# Side-chain substitutions in a nanobody against an acyl carrier protein

The target, an acyl carrier protein from Bacteroidota: MDNKKLKETIISVVEDFFEDELEIEFDKSVTDCKLFGGDGPLDSMSLVTLLVNLEEVIEDEFNISLVLANEKAMSRRTSPFSRLNYLIDFILEEIQNSNEK

The starting binder, a 115-residue nanobody: QVQLVESGGALVQPGGSLRLSCAASGFTIKGRTMRWYRQAPGKEREWVAGMYKVTGRKSYEDSVKGRFTISRDDARNTVYLQMNSLKPEDTAVYYCNVRVLYSYWGQGTQVTVSS

In silico complex, binder last:
Amino acid sequence: MDNKKLKETIISVVEDFFEDELEIEFDKSVTDCKLFGGDGPLDSMSLVTLLVNLEEVIEDEFNISLVLANEKAMSRRTSPFSRLNYLIDFILEEIQNSNEK
Amino acid sequence: QVQLVESGGALVQPGGSLRLSCAASGFTIKGRTMRWYRQAPGKEREWVAGMYKVTGRKSYEDSVKGRFTISRDDARNTVYLQMNSLKPEDTAVYYCNVRVLYSYWGQGTQVTVSS
Repeated sequence: MDNKKLKETIISVVEDFFEDELEIEFDKSVTDCKLFGGDGPLDSMSLVTLLVNLEEVIEDEFNISLVLANEKAMSRRTSPFSRLNYLIDFILEEIQNSNEK
Repeated sequence: QVQLVESGGALVQPGGSLRLSCAASGFTIKGRTMRWYRQAPGKEREWVAGMYKVTGRKSYEDSVKGRFTISRDDARNTVYLQMNSLKPEDTAVYYCNVRVLYSYWGQGTQVTVSS
């Protein structure tokens, strides 16, 4: 697994989502951007839509099956979906945990 | 009910071009993730390209990047794969795929790249 390529792919998918679906300009050099919660640009529906899109792209490009869009992840006290850098770390961790089982 | 029919496969010389078509019926392709796969003789089927439902983002397997382009025509309910700079290793049966509740596949179209 090439974690740099995976991170770049995640950022690219989020960039496409912001620009095409939300019509918000996205600076891909900044991973400390808000996503879900507070005054972030995503509501619950758009978050789930983004997560499903990520699952599909990652499955195709990396041959890894992930389930990110689930109620368990969304109910955590500290949301991994609140900022882009948290989301990236969460996905990397989920892939590593899946591989070690 | 859901059907995918691929066409456009042919024998072509190295460096040549082909456009494959995937005509869909029983569902509308708008808002759906559509994929192309290929299977060379004696090999497992491999993913080639995807067009994803949310943003229309296009992704490609590394060996075809810059040479292949996935596209769609919603009015004709058809997905395309434009293949340029074809190489002998692109020889395969090409399938299109959609995942509604289950994966649905077409019957495939043969692409042969040979001198």

The site is a helical surface where acidic target residues, including Asp16, Asp20, Glu56, Asp60 and Glu61, lie beside the target's nonpolar Val13, Phe17 and Val57. The nanobody meets it with Thr33 and Arg35 in the CDR1 loop, with Tyr52, Val54, Thr55, Arg57 and Ser59 in CDR2, and with Trp47 and Asp62 in the framework.

Numbering runs sequentially along each chain, without an antibody scheme, and residues belong to the binder unless marked as the target's. All structures and binding effects here are computed, with none measured. Each design is built from, and compared with, the best one so far, called the reference.

## Tyrosine 52 to alanine, serine 59 to asparagine

Does this design improve on the starting nanobody's predicted binding?

Result: No, predicted binding declines sharply. In the reference, Tyr52 rests against target Glu56, Val57 and Asp60 and hydrogen-bonds to that aspartate, while Ser59 hydrogen-bonds to target Glu61. The new design has no reliable pose. Losing the ring is a plausible cause, but asparagine may contribute.

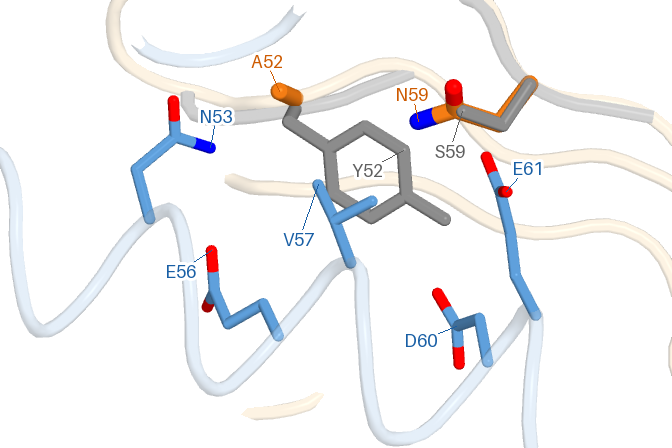
Tyrosine 52 to alanine and serine 59 to asparagine, overlaid on the reference pose, with old side chains gray, new ones orange, and target residues including Asp60 and Glu61 blue. Only one of the repeated predictions is pictured each time, with dashes for its possible hydrogen bonds; some don't hold up in repeat predictions, and the text doesn't count them.

## Tyrosine 52 to arginine

Would this design be expected to bind less well than the reference?

Result: Yes, far less well. Arginine looks suited to target Glu56 and Asp60, yet no dependable complex emerges. Positive charge apparently cannot replace the fit of tyrosine's ring and hydroxyl.

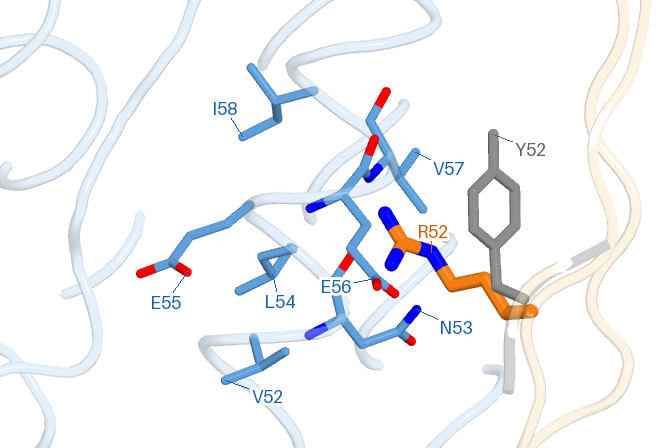
Tyrosine 52 to arginine, overlaid on the reference pose near target Glu56 and Val57.

## Arginine 57 to glutamate, arginine 99 to tyrosine

Is this design's modelled binding worse than the reference's?

Result: Yes, much worse. Arg57 forms salt bridges with target Asp16 and Glu61, whereas Arg99 in CDR3 only grazes target Glu59. Glutamate probably repels the neighbouring acids, although the new pose is uncertain and neither substitution is tested alone.

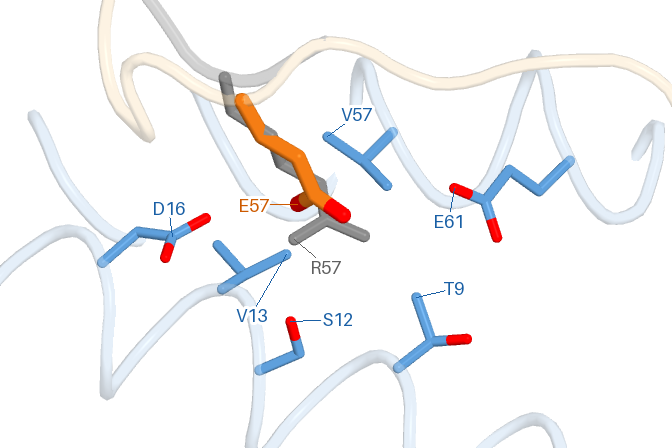
Arginine 57 to glutamate, overlaid on the reference pose near target Asp16 and Glu61.

## Threonine 55 to isoleucine, arginine 57 to tyrosine

Consider these CDR2 substitutions. Do they raise, lower or preserve predicted binding?

Result: They raise it, and this design becomes the reference. Thr55 lies against target Asp16, Phe17 and Asp20, while Ile55 meets target Phe17 and Glu21. Tyr57 gives up arginine's salt bridges and its hydrogen bond to target Ser12, instead lying across target Ser12, Val13, Asp16 and Val57. Lys53 also gains contact with target Val52. Together, the pair suggests that covering nonpolar surface can outweigh pairing charges, even on an acidic target.

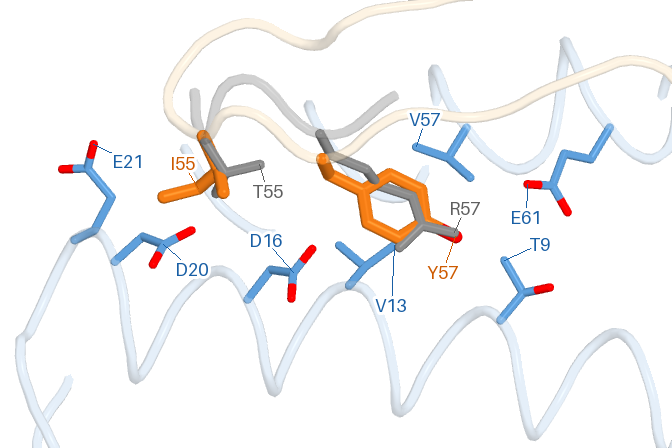
Threonine 55 to isoleucine and arginine 57 to tyrosine, with target Val13, Asp16, Glu21 and Val57.

## Arginine 35 to methionine, lysine 53 to phenylalanine

Is this design a gain, a loss or neutral for computed binding?

Result: A large loss. Methionine cannot reproduce Arg35's salt bridge to target Asp60, and phenylalanine replaces a flexible lysine beside target Val52 with a rigid ring. Either could be responsible, and the new contacts cannot be established.

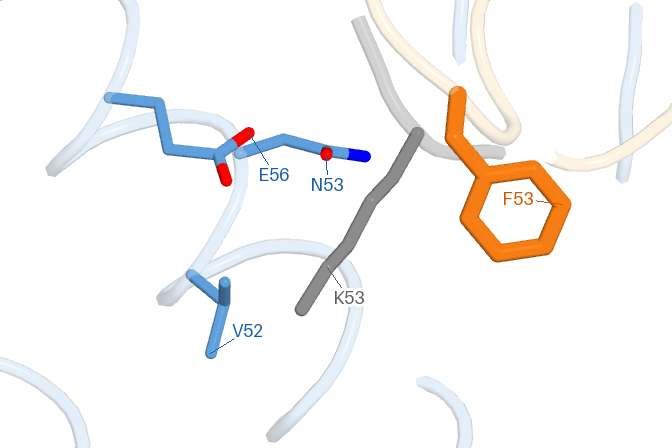
Lysine 53 to phenylalanine, with target Val52, Asn53 and Glu56.

## Arginine 35 to tyrosine, tyrosine 57 to isoleucine

How does this design's predicted affinity compare with the reference's?

Result: It falls far short, with no convincing placement on the target. The design removes both the positive charge facing target Asp60 and the ring covering target Val13 and Val57, and both losses may matter.

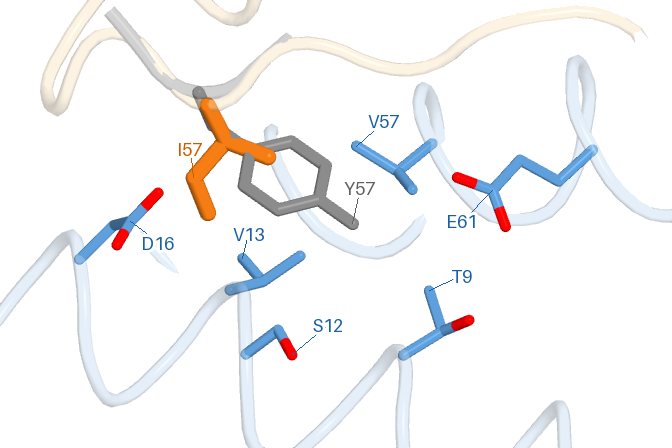
Tyrosine 57 to isoleucine, overlaid on the reference pose near target Val13 and Val57.

## Threonine 33 to histidine, tyrosine 57 to phenylalanine

Does modelled binding improve with this pair?

Result: No, it declines. Thr33 hydrogen-bonds to target Glu56, where the bulkier histidine may fit poorly. Phenylalanine keeps Tyr57's ring but lacks its hydroxyl. The pose is uncertain, and the decline cannot be assigned to either substitution.

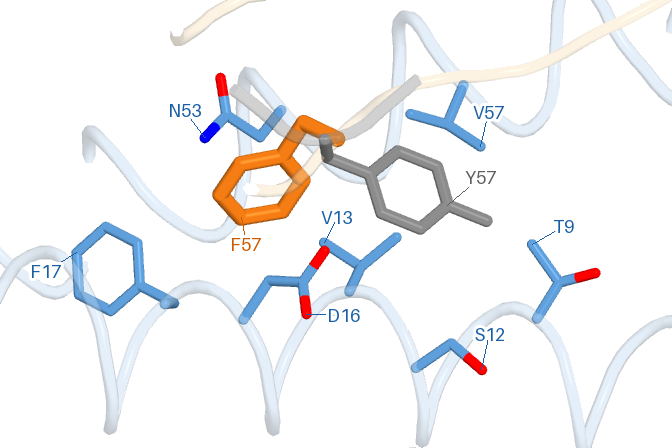
Tyrosine 57 to phenylalanine, overlaid on the reference pose near target Ser12, Val13 and Asp16.

## Lysine 53 to arginine, valine 100 to lysine

Would this design be predicted to bind less well than the reference?

Result: No, about as well, so the reference stays. Position 53 trades contact with target Val52 for a backbone hydrogen bond to target Asn53. Tyr57 gains a hydrogen bond to target Ser12, while Val54 loses touch with target Glu21, so the shifts may offset each other. Position 100, in CDR3, makes no lasting contact in either design.

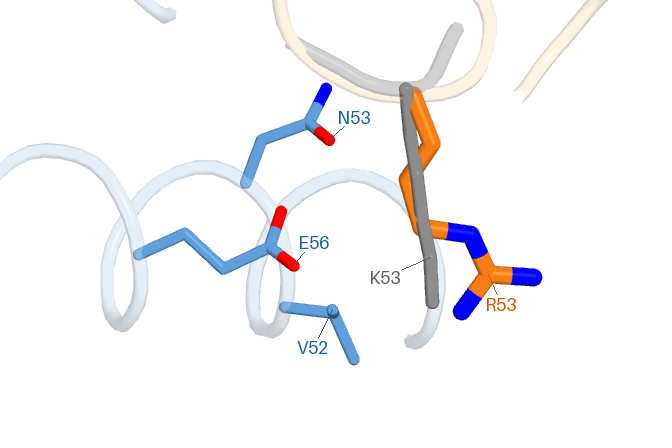
Lysine 53 to arginine, with target Val52, Asn53 and Glu56.

## Arginine 35 to lysine

Is the lysine design worse in computed binding?

Result: Yes, far worse, and it lacks a trustworthy pose. Lysine keeps the charge, so Arg35's pairing with target Asp60 probably also depends on arginine's longer reach or its flat guanidinium group, which donates hydrogen bonds in several directions.

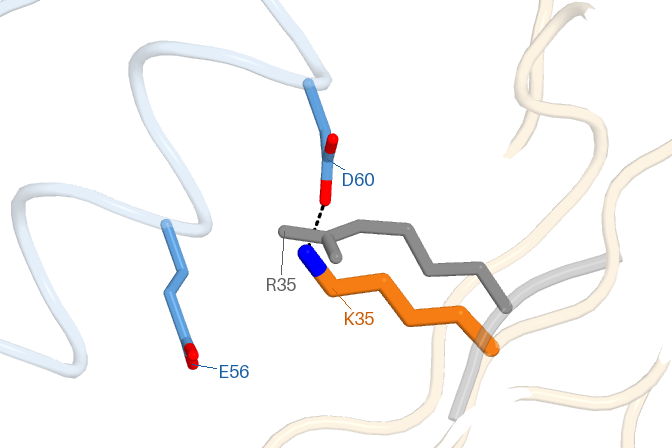
Arginine 35 to lysine, with target Glu56 and Asp60.

## Valine 54 to isoleucine

Does this substitution raise, lower or preserve predicted binding?

Result: It preserves it, and the reference keeps valine. Both side chains sit against target Glu21 and Thr49, so the extra carbon seems to add little.

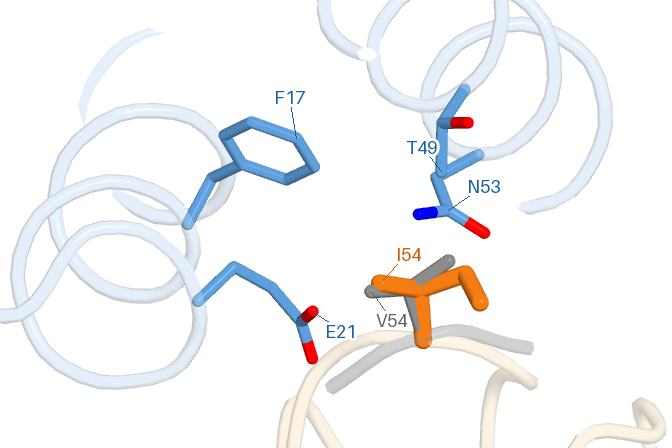
Valine 54 to isoleucine, with target Glu21 and Thr49.

## Arginine 35 to histidine, serine 59 to lysine

Which label fits this design's modelled binding: gain, loss or neutral?

Result: Loss, by a wide margin. Histidine, shorter and mostly uncharged, is unlikely to maintain the salt bridge to target Asp60. Lysine could attract target Glu61 but may be too long for the spot where serine bonds to it. No clear pose distinguishes these explanations.

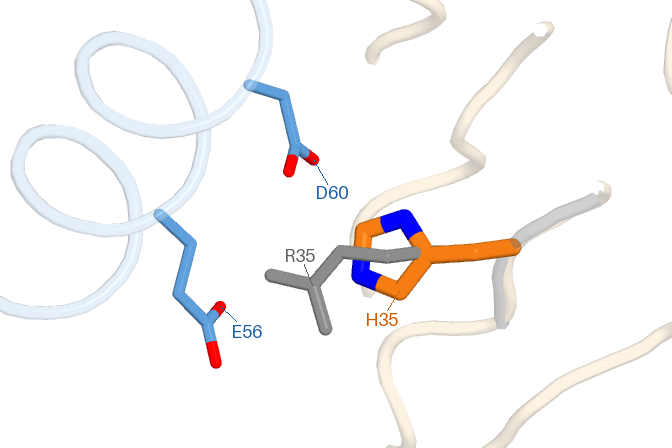
Arginine 35 to histidine, overlaid on the reference pose near target Glu56 and Asp60.

## Valine 54 to phenylalanine

How does this design compare with the reference in expected affinity?

Result: It outperforms the reference and replaces it. Phe54 keeps valine's contact with target Thr49 but loses the one with target Glu21. Backbone hydrogen bonds appear between Lys53 and target Asn53, and between Tyr57 and target Asp16. The ring may therefore help indirectly, by changing how CDR2 sits.

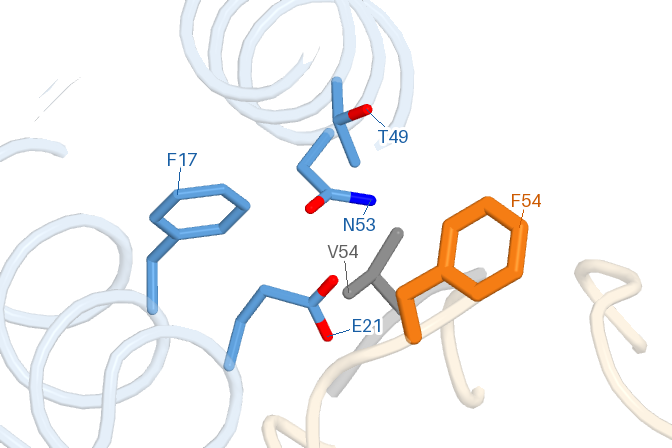
Valine 54 to phenylalanine, with target Phe17, Glu21, Thr49 and Asn53.

## Tyrosine 52 to lysine, phenylalanine 54 to valine

Is predicted binding improved in this design?

Result: No, it drops steeply, leaving the pose unresolved. Restoring valine undoes the preceding gain, but earlier references form an interface with valine there. Much of the damage thus probably comes from removing Tyr52's ring from target Glu56, Val57 and Asp60.

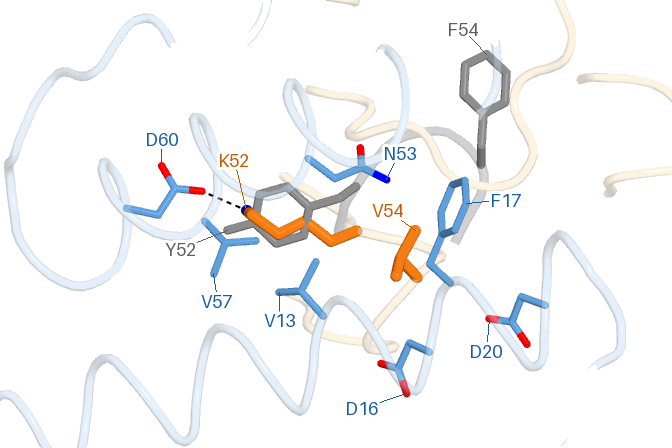
Tyrosine 52 to lysine and phenylalanine 54 to valine, with target Phe17, Asn53, Val57 and Asp60.

## Tyrosine 57 to proline

Would the proline design be expected to bind less well than the reference?

Result: Yes, much less well. In this reference, Tyr57 covers target Val13 and Val57, hydrogen-bonds to target Glu61 and makes a backbone hydrogen bond with target Asp16. Proline lacks both the aromatic ring and a backbone NH and may distort the loop, though no reliable structure confirms this.

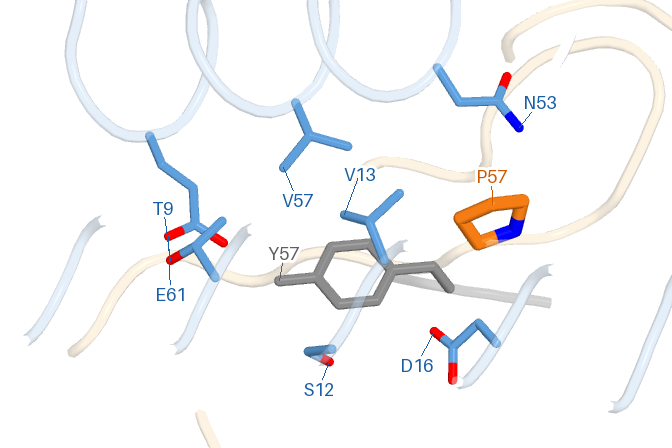
Tyrosine 57 to proline, with target Val13, Asp16, Val57 and Glu61.

## Tyrosine 52 to glutamate

Is computed binding worse with glutamate here?

Result: Yes, far worse, with no settled pose. Beyond removing tyrosine's ring, the substitution would put a negative charge near target Glu56 and Asp60, probably adding repulsion to lost packing.

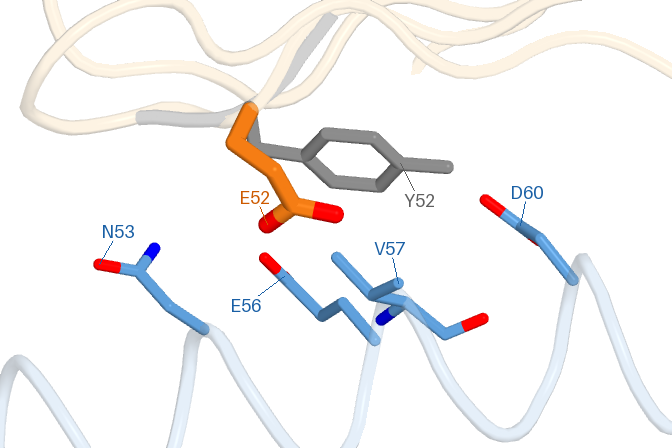
Tyrosine 52 to glutamate, overlaid on the reference pose near target Glu56 and Asp60.

## Threonine 33 to isoleucine, tyrosine 57 to leucine

Consider this pair. Does it raise, lower or preserve modelled binding?

Result: It lowers it greatly. Neither new side chain can hydrogen-bond as Thr33 does to target Glu56 and Tyr57 does to target Glu61. The new contacts are uncertain, but nonpolar bulk alone seems insufficient at one or both positions.

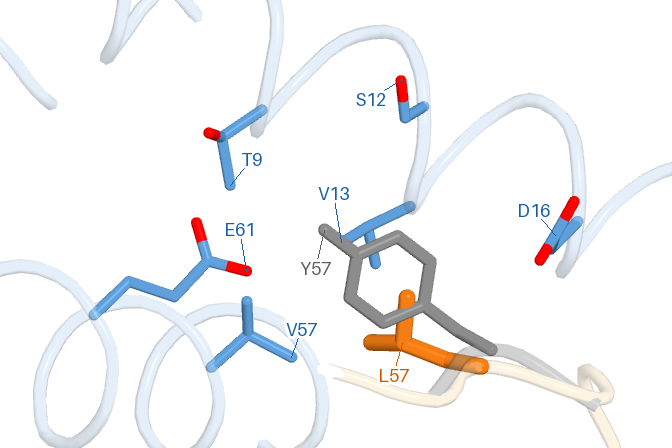
Tyrosine 57 to leucine, overlaid on the reference pose near target Val13, Asp16 and Glu61.

## Tyrosine 52 to isoleucine

For predicted binding, is this a gain, a loss or neutral?

Result: A large loss, without a credible pose. Isoleucine is nonpolar, which might suit target Val57, but it offers neither a flat ring nor a hydroxyl for target Asp60. Tyrosine's particular shape and chemistry appear to matter.

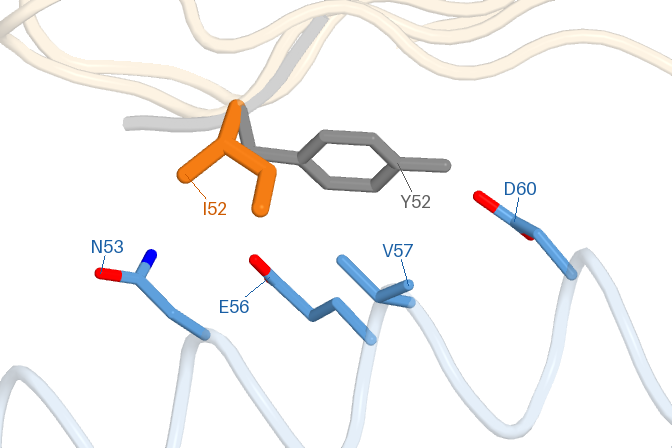
Tyrosine 52 to isoleucine, overlaid on the reference pose near target Val57 and Asp60.

## Lysine 53 to arginine

How does this design's computed affinity compare with the reference's?

Result: It surpasses the reference and is carried forward. Arg53 keeps lysine's backbone hydrogen bond to target Asn53 and salt bridge to target Glu56, and adds contact with target Val52, which may explain the gain. The earlier, neutral design with Arg53 has Val54 and Lys100, so the surrounding sequence seems to matter.

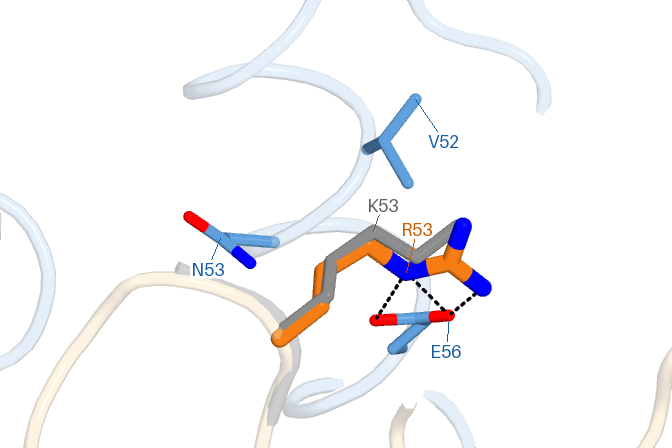
Lysine 53 to arginine, with target Val52, Asn53 and Glu56.

## Glycine 56 to serine, valine 100 to aspartate

Does this pair improve predicted binding over the reference?

Result: Yes, it improves, and both substitutions are kept. In CDR2, Ser56 retains glycine's backbone hydrogen bond to target Asp20 and also bonds to it through its side chain. Like valine, Asp100 has no consistent contact with the target. The serine bond is a plausible contributor, but no design isolates either substitution.

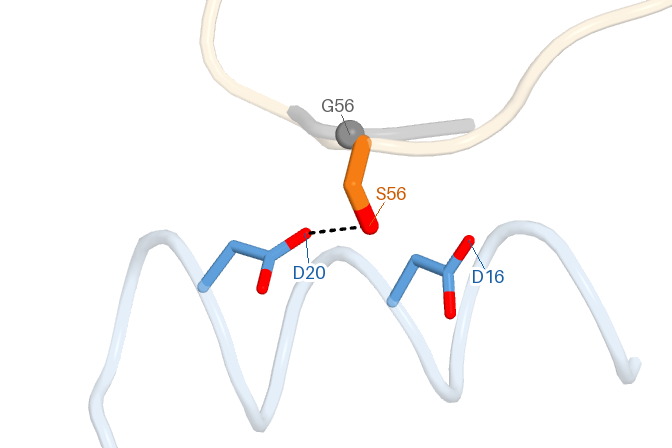
Glycine 56 to serine, with target Asp16 and Asp20.

## What this target wants from a binder

The best design overall combines Arg53, Phe54, Ile55, Ser56, Tyr57 and Asp100. It is predicted to bind far better than the starting nanobody, with a confidently modelled interface.

Its sequence: QVQLVESGGALVQPGGSLRLSCAASGFTIKGRTMRWYRQAPGKEREWVAGMYRFISYKSYEDSVKGRFTISRDDARNTVYLQMNSLKPEDTAVYYCNVRDLYSYWGQGTQVTVSS

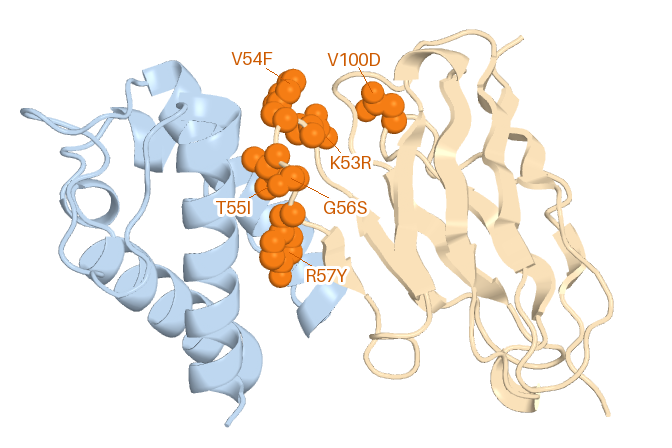
The final complex, with the target pale blue, the binder pale orange and side chains that differ from the start as orange spheres.

The predictions favor keeping Arg35 and Tyr52 against target Asp60. Every design that replaces either fares far worse, even with lysine at 35 or arginine at 52. They also favor retaining the small hydroxyl residues Thr33 and Ser59 opposite target Glu56 and Glu61, although these are only changed alongside other positions. Trp47, never varied, adds contact with target Asp60 and Glu61.

Every predicted gain involves positions 53 to 57 of CDR2. The favored arrangement has arginine at 53 pairing with target Glu56, an aromatic ring at 54 against target Thr49, a nonpolar side chain at 55 against target Phe17, and a small hydrogen-bond donor at 56 for target Asp20. Tyrosine at 57 covers target Val13 and Val57 while bonding to nearby acids. The gains involving 55, 56 and 57 come from paired substitutions, so their individual shares are unknown, and the contacts reveal no role for Asp100.

The predictions disfavor glutamate at 52, proline at 57 and, less certainly, acidic or aliphatic side chains at 57. They also give no support to adding positive charge merely because the target is acidic: charge appears useful where the side chain's shape and reach fit as well.